# A nanobody against a ribbon-helix-helix protein

A glutamate on one of the target's helices sits among the backbone groups of a nanobody's CDR2 loop and forms hydrogen bonds with them. The target is a ribbon-helix-helix domain-containing protein from Pseudomonadota, and the nanobody has 123 residues, numbered sequentially along its chain. All structures and outcomes here come from computation, not from measurement.

Target sequence: MCKLFIDADPALWQSATHSLRIDGMVTSVRLENYFWQILEEIAQRDGMNTAQMITRLYHESIAAGHDLGNFTSFLRVCALRYQALQLSGDIPTSLEVPIGSLDGEHLVCRQVPSRAKQVH

Starting binder: EVQLVESGGGVVQPGGSLRLSCAASGFDFDDYDMYWYRQAAGIERELIASIGSYGFTRYVDSVKGRFTISRDNSENTMYLQMNSLRAEDTGLYYCAAADDNDTNIDAPPEFYWGQGTLVTVSS

Predicted complex (target, then binder):
């Protein structure tokens, strides 16, 4: 009976695939449009397009030793975590504040407001 | 050949409305981020609104709440609905496009530009 969810634009949960050439390899990412819009917002805050941001995260994931078989899931979590950090006040909601200008060390130590401390 | 053709400019009174269109051809419109720029006399071209290939929109503060950017990917067209126009909105309005698939992090994106459409707000 809650129209908040049912009357949302159906395009939000349609999937789109973004194929990227990274280091000479084609990498494909398939996400729902809602997540793509959040990733676009993150990229634009730091003066990047979505492909540039994903390429940077891909390289950082390799450097951190992440399993790249989970890269699409990693991106979905990044989108949701970005919104959680905005909700908690750790990321300002103003689009004029670049993500890169924030104290990443401080933000890594903070988690979603439901507040289980995590080992990083 | 890439083309961006703006239309819808004209003369309006303060408080009036205009709708600008940018018809795109020569590239896969769905893969491009789209932009509206404005150039007033004696001032450098400024970004006023953008819409990403996935629909994220951004506005400068001076137009926020008065202008609405949109895109219709089936018609390869971007729009700018301009309401509550002011004299300071007078200028040449340019459509621009940049490839969202460009992964080169060492260079700014290359832009394609339209020729501009003139908007004059005067009593």
């Amino acid at each position: 009976m809650c129209k908040l969810f049912i009357d949302a634009d159906p395009a939000l949960w349609q999937s789109a695939t973004h194929s990227l050439r990274i280091d000479g390899m084609v990498t494909s990412v398939r996400l729902e449009n809602y997540f793509w819009q959040i990733l676009e917002e993150i990229a634009q805050r730091d003066g990047m397009n979505t492909a540039q941001m994903i390429t940077r995260l891909y390289h950082e994931s390799i450097a951190a030793g992440h399993d790249l078989g989970n890269f699409t899931s990693f991106l979905r979590v990044c989108a949701l975590r970005y919104q959680a950090l905005q909700l908690s006040g750790d990321i300002p909601t103003s689009l004029e504040v670049p993500i890169g200008s924030l104290d990443g060390e401080h933000l890594v130590c903070r988690q979603v407001p439901s507040r289980a401390k995590q080992v990083h | 050949e890439v083309q961006l053709v703006e239309s819808g400019g004209g003369v309006v009174q303060p408080g009036g409305s205009l709708r600008l269109s940018c018809a795109a051809s020569g590239f896969d419109f769905d893969d491009y981020d789209m932009y509206w720029y404005r150039q007033a006399a004696g001032i450098e071209r400024e970004l006023i609104a953008s819409i990403g290939s996935y629909g994220f929109t951004r506005y400068v503060d001076s137009v926020k709440g008065r202008f609405t950017i949109s895109r219709d990917n089936s018609e390869n067209t971007m729009y700018l609905q301009m309401n509550s126009l002011r004299a300071e909105d007078t200028g040449l309005y340019y459509c621009a496009a940049a490839d969202d698939n460009d992964t080169n992090i060492d260079a700014p994106p290359e832009f394609y530009w339209g020729q501009g459409t003139l908007v004059t707000v005067s009593s």

That glutamate is the target's E40. Nearby, the binder's CDR3 runs along the target's N49 to Q52. Each step is compared with the reference, meaning the best design so far, and its mutations carry forward only if the variant ranks higher.

## The CDR2 flank and the middle of CDR3

The binder's F56 lies against the target's E40, E41, Q44 and L95, while its R58 touches Q44 and L95 and forms a salt bridge with E96. F56L with R58G: keep or toss, binding-wise?

Toss; predicted binding worsens. The variant cannot be placed reliably on the target, so its contacts are unknown. Glycine has no side chain to pair with E96, a plausible cost, although this step cannot separate the two mutations.

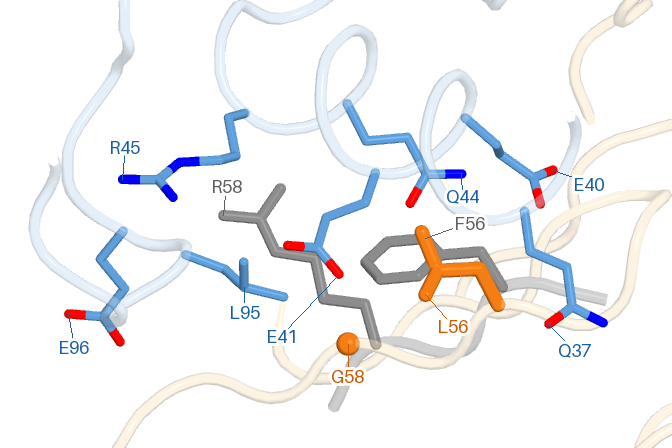
F56L and R58G are shown near the target's E40, Q44, L95 and E96, with old side chains gray, new ones orange and target residues blue. Only one of the repeated predictions is pictured each time, with dashes for its possible hydrogen bonds; the text follows the consensus of the predictions, so the two can differ.

The binder's D102 makes a backbone hydrogen bond to the target's N49. Does D102G help or hurt?

It hurts in the prediction, and no dependable arrangement emerges. Glycine could make the same backbone bond, so the trouble may be added flexibility in CDR3.

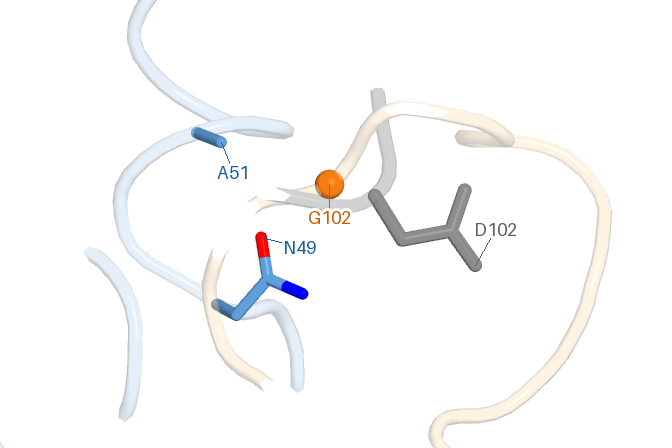
D102G is shown beside the target's N49 and A51.

The binder's N101 hydrogen-bonds to H18 on the target's strand. How does N101T alter the way the binder recognises the target?

Modelled recognition is about the same. Threonine rests against H18, and the binder's D100 gains a hydrogen bond to the target's T50. These contacts may offset the lost bond, but N101 stays in the reference.

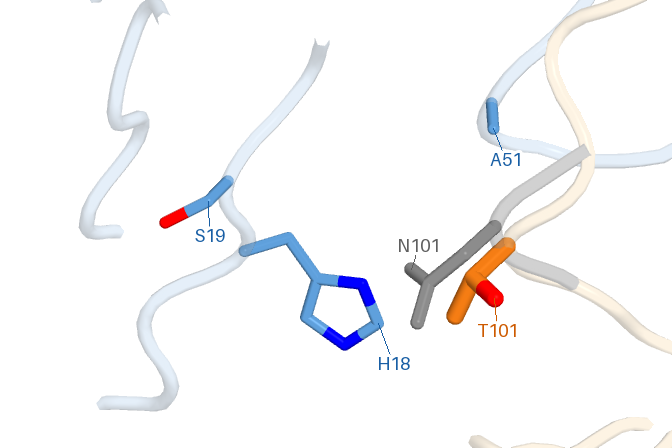
N101T appears with the target's H18, S19 and A51.

The binder's R58 reaches the target's Q44, L95 and E96, and its I105 leans on Q52. R58N with I105P: keep or toss?

Toss; binding is expected to weaken, and the geometry of the complex is uncertain. Asparagine lacks arginine's reach and charge, while proline restricts the backbone, so either could be responsible.

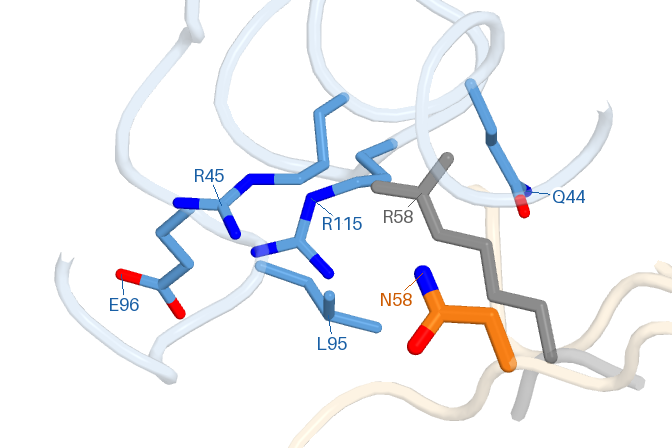
R58N is drawn near the target's Q44, L95 and E96.

The ring of the binder's F56 covers the target's E40, E41, Q44 and L95. Does F56A alone help or hurt?

Neither, by the computation. Alanine retains the backbone bond to E40 and contact with E40 and E41. Elsewhere, the binder's I105 and A107 pick up the target's T55 and Q52, while its D61 nears the like-charged E96. The ring seems dispensable, which casts suspicion on R58G in the first step.

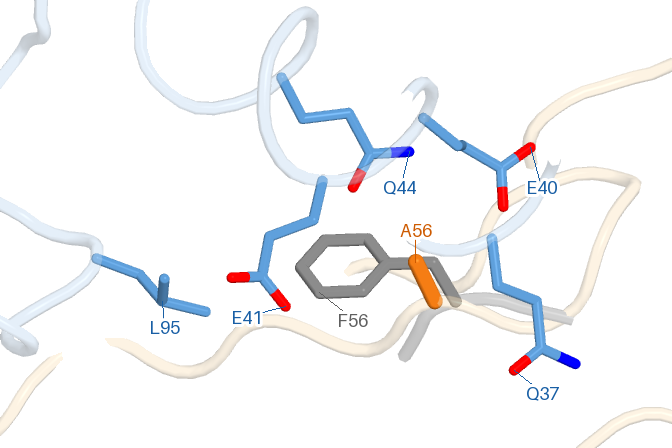
F56A is shown against the target's E40, E41, Q44 and L95.

## CDR1 and the far end of CDR3

The binder's D33 holds a negative charge close to the target's E40. How does D33S alter recognition?

Predicted recognition is essentially unchanged. Serine only grazes the target's Q44, and the binder's D100 loses its hydrogen bond to the backbone of the target's T50. Removing the charge is apparently not enough to give an advantage.

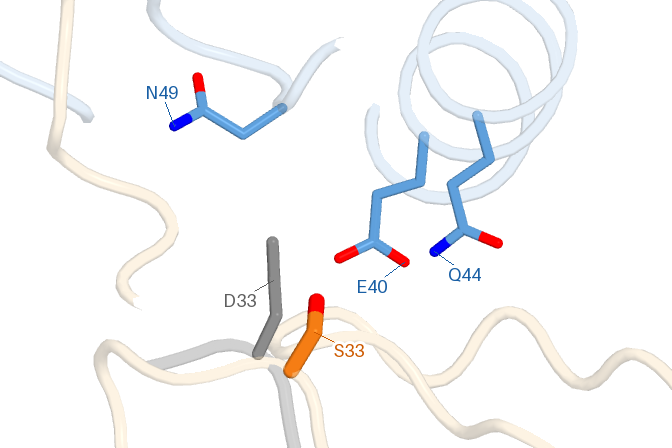
D33S appears near the target's E40, Q44 and N49.

The binder's N104 bonds through its backbone to the target's Q52, while its P109 has no lasting contact with the target. N104D with P109L: keep or toss?

Keep; predicted binding improves, and both mutations enter the reference. D104 makes the same backbone bond, L109 settles against the target's N49, and the binder's D100 adds a hydrogen bond to the target's T50. Leucine's new packing is a tempting explanation, though neither mutation is tested alone.

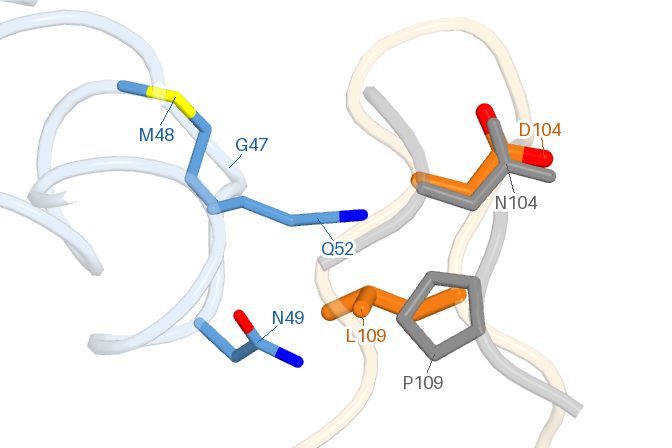
P109L and N104D are shown with the target's M48, N49 and Q52.

## Around the target's E40, Q44 and T50

The binder's S53 hydrogen-bonds to the target's E40 through both side chain and backbone, and its F56 lies along the same helix. Does S53K with F56I help or hurt?

It hurts badly in the prediction, leaving no trustworthy placement. Lysine might look like a natural partner for glutamate, but its length may crowd this close-fitting loop. The branched isoleucine could also disturb the backbone.

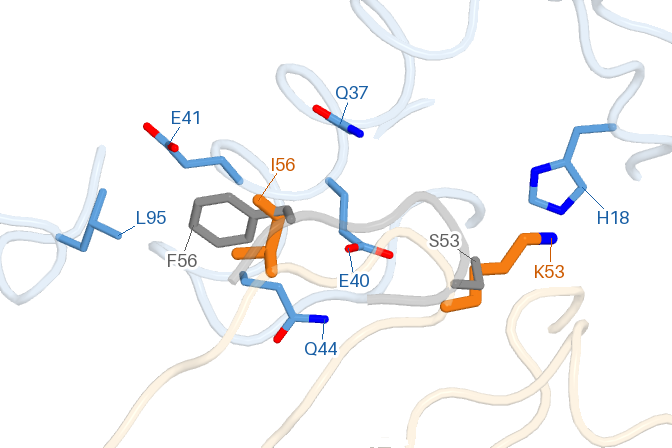
F56I and S53K are drawn beside the target's Q37, E40, E41 and Q44.

The binder's S50 hydrogen-bonds to the target's Q44. Its D100, despite lying near the like-charged E40, bonds to the target's T50 and A51. How do S50H and D100S alter recognition?

Computed recognition worsens. Histidine touches Q44 without the hydrogen bond, and S100 merely brushes the target's N49, T50 and A51. The polar bonds lost at both positions probably outweigh any relief from repulsion.

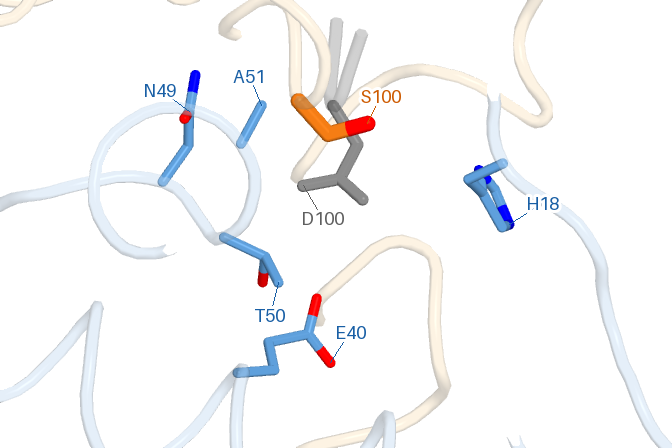
D100S is shown among the target's E40, N49, T50 and A51.

The binder's R58 contacts the target's L95 and pairs with E96, while its D100 holds the target's T50 and A51. R58E with D100H: keep or toss?

Toss; predicted binding falls sharply, and the new contacts cannot be read with confidence. Glutamate would bring a like charge toward E96, and histidine may be too bulky for the space the aspartate fills.

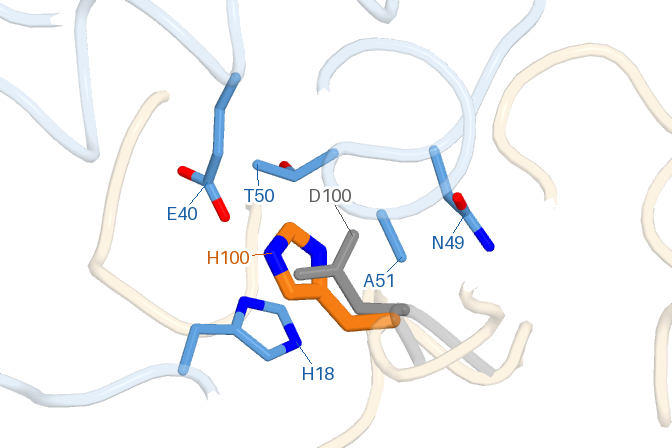
D100H is shown near the target's E40, T50 and A51, with the variant laid onto the earlier design's pose.

The binder's S53 bonds to the target's E40. Next to it, Y54 sits against the target's H18, W36 and E40, hydrogen-bonds to H18, and makes backbone bonds to Q37 and E40. Does S53N with Y54L help or hurt?

It is predicted to hurt a great deal, and no reliable complex results. Leucine may fit poorly where a flat ring lay, and asparagine may upset the bonding around E40.

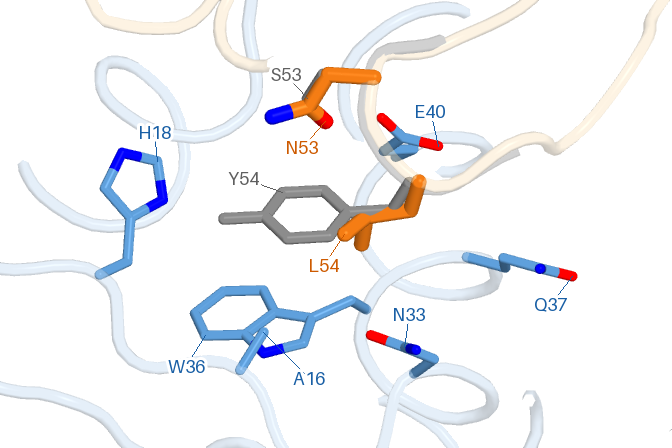
Y54L and S53N appear near the target's H18, W36 and E40, with the variant superimposed on the earlier design's pose.

The binder's D33 still sits close to the charge of the target's E40. How does D33I alter recognition?

Modelled recognition improves, and I33 joins the reference. Isoleucine nestles against the target's N49, and the binder's D100 gains packing with the target's T50. Since serine also removes the charge without benefit, the gain probably depends on filling this space with a larger, nonpolar side chain.

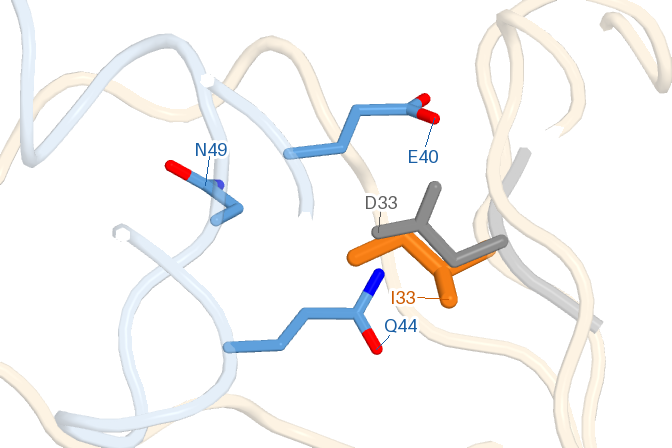
D33I is drawn with the target's E40, Q44 and N49.

The hydroxyl of the binder's S50 bonds to the target's Q44. S50T: keep or toss?

Either; predicted binding is about the same, so serine stays. Threonine makes only glancing contact with Q44, suggesting that this hydrogen bond is not essential.

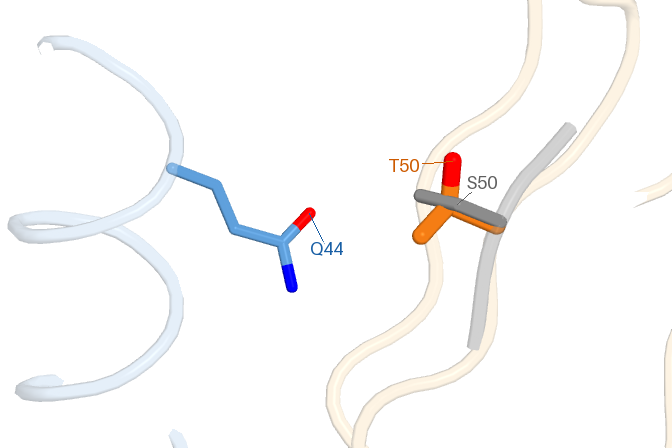
S50T is shown next to the target's Q44.

## Where the target's strand meets its helices

The binder's I33 rests on the target's N49, while its T103 touches A51 and hydrogen-bonds to the backbone of R21. Does I33A with T103S help or hurt?

It hurts severely in the computation. S103 preserves both of threonine's interactions, but A33 has no stable hold on the target. The target's T50 loses packing with the binder's D100 and gains it with Y54. Losing isoleucine's bulk is the likelier cause, although T103S may contribute.

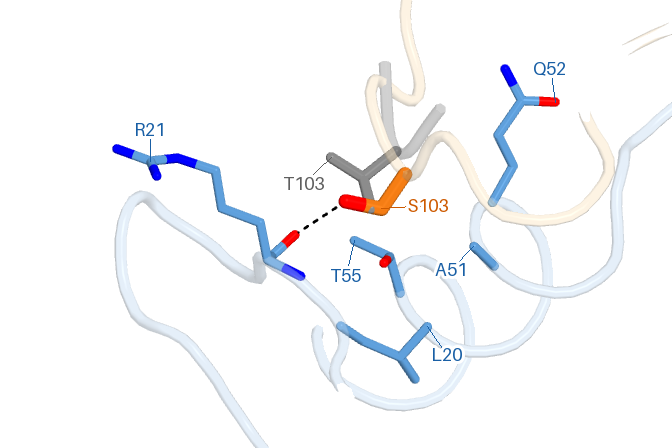
T103S appears beside the target's R21, A51 and T55.

The binder's F56 spans the target's helix from Q37 to Q44 and reaches L95, and its D100 engages the target's T50 and A51. How do F56A and D100N alter recognition?

Predicted recognition hardly changes, and neither mutation is adopted. A56 keeps its backbone bond to E40, and N100 keeps the hydrogen bonds to T50 but not to A51. The binder's V60 and D61 gain contact with the target's E96, while its Y54 loses packing with A16 and H18. Shape and hydrogen bonding may matter more than charge at position 100.

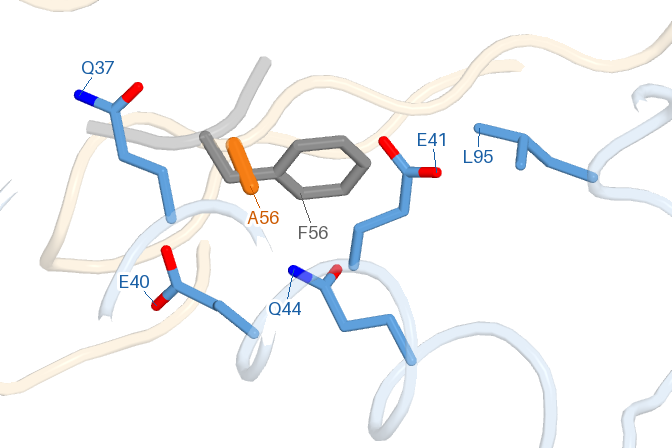
F56A is drawn along the target's Q37, E40, E41 and Q44.

The binder's S53 offers its hydroxyl and backbone to the target's E40, and its T103 contacts R21 and A51. S53V with T103Q: keep or toss?

Keep; binding is expected to improve, and both mutations pass into the reference. Valine gives up the side-chain bond to E40 but retains the backbone one. Q103 still bonds to the backbone of the target's R21, and now also lies against L20 and R21 and hydrogen-bonds to T55. The binder's I105 gains a backbone bond to the target's R56. Glutamine's reach from strand to helix plausibly helps, but valine's share is unknown.

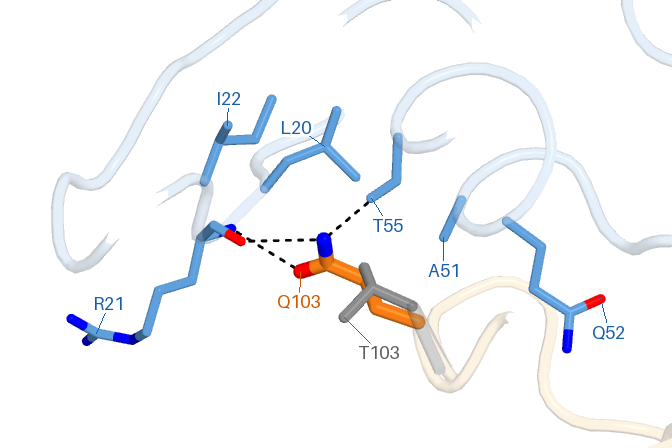
T103Q is shown with the target's L20, R21 and T55.

The binder's S50 bonds to the target's Q44, and the backbone of its D99 bonds to N49. Does S50H with D99L help or hurt?

It hurts greatly, as modelled. Histidine again presses against Q44, and L99 keeps the backbone bond. The binder's Y54 trades packing with the target's A16 for Q37, and its D100 gains a backbone bond to N49. These modest shifts do not explain so large a drop, though both variants carrying S50H fare poorly.

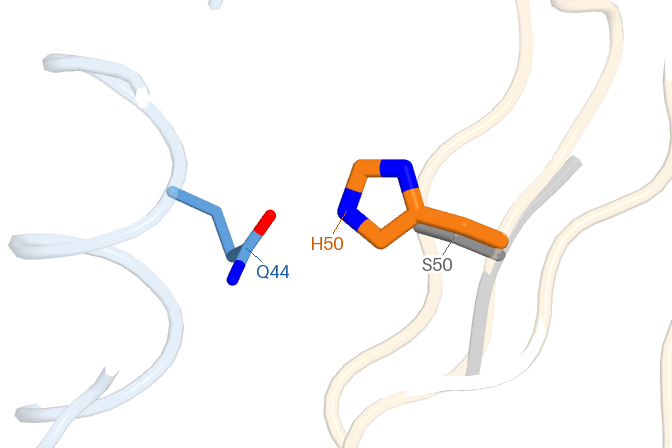
S50H appears beside the target's Q44.

The binder's Y54 lies against the target's A16, W36 and E40 and hydrogen-bonds to H18, while its D104 makes a backbone bond to Q52. How do Y54F and D104N alter recognition?

Computed recognition is much the same, so the reference stands. F54 replaces the hydrogen bond to H18 with packing, and N104 keeps its bond to Q52, although the binder's A107 loses its own. The ring seems to matter more than the hydroxyl. Tolerance of asparagine at 104 also points toward P109L as the source of that pair's earlier gain.

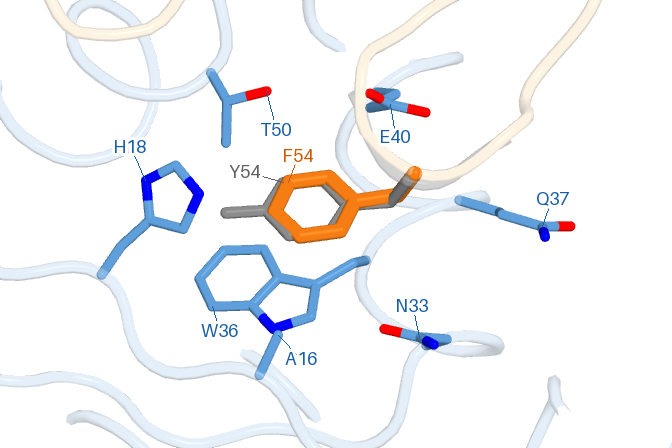
Y54F is drawn among the target's A16, H18, W36 and E40.

## The interface as a whole

The best design carries D33I, S53V, T103Q, N104D and P109L. It ranks far above the starting binder, and its predicted interface is moderately confident.

Final binder: EVQLVESGGGVVQPGGSLRLSCAASGFDFDDYIMYWYRQAAGIERELIASIGVYGFTRYVDSVKGRFTISRDNSENTMYLQMNSLRAEDTGLYYCAAADDNDQDIDAPLEFYWGQGTLVTVSS

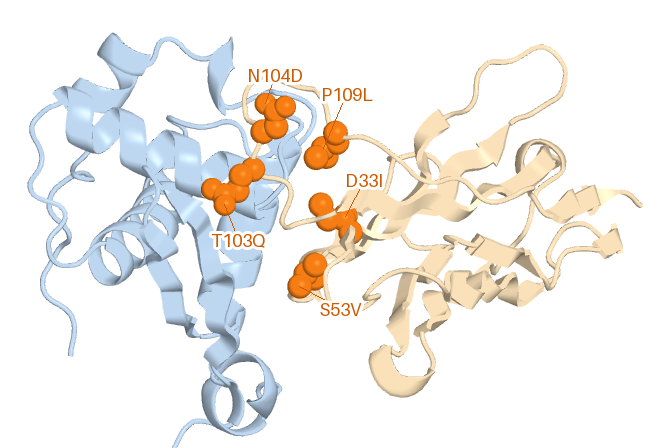
The whole final complex shows the target in pale blue and the binder in pale orange, with side chains that differ from the start as orange spheres.

What does this target want from a binder?

The predictions favor a CDR2 whose backbone, from position 53 to 56, wraps around the target's E40. That goes with a compact residue such as valine or serine at binder position 53 and an aromatic ring at 54, whereas 56 tolerates alanine. Arginine is the safest choice at 58: every variant replacing it ranks lower, though each carries another mutation, and in the final design it only rests against the target's L95.

They also favor nonpolar bulk against the target's N49, supplied by the binder's I33 and L109. In CDR3, aspartate or asparagine at 100 provides hydrogen bonds to the target's T50, and a long polar glutamine at 103 links the target's strand to its helix.

The predictions argue against glycine at binder position 102. With less certainty, because these mutations come in pairs, they also disfavor alanine at 33, histidine at 50, lysine or asparagine at 53, leucine at 54 or 99, serine or histidine at 100, and proline at 105. Near the target's E40, they appear to reward close fit and intact backbone bonds more than simple charge matching.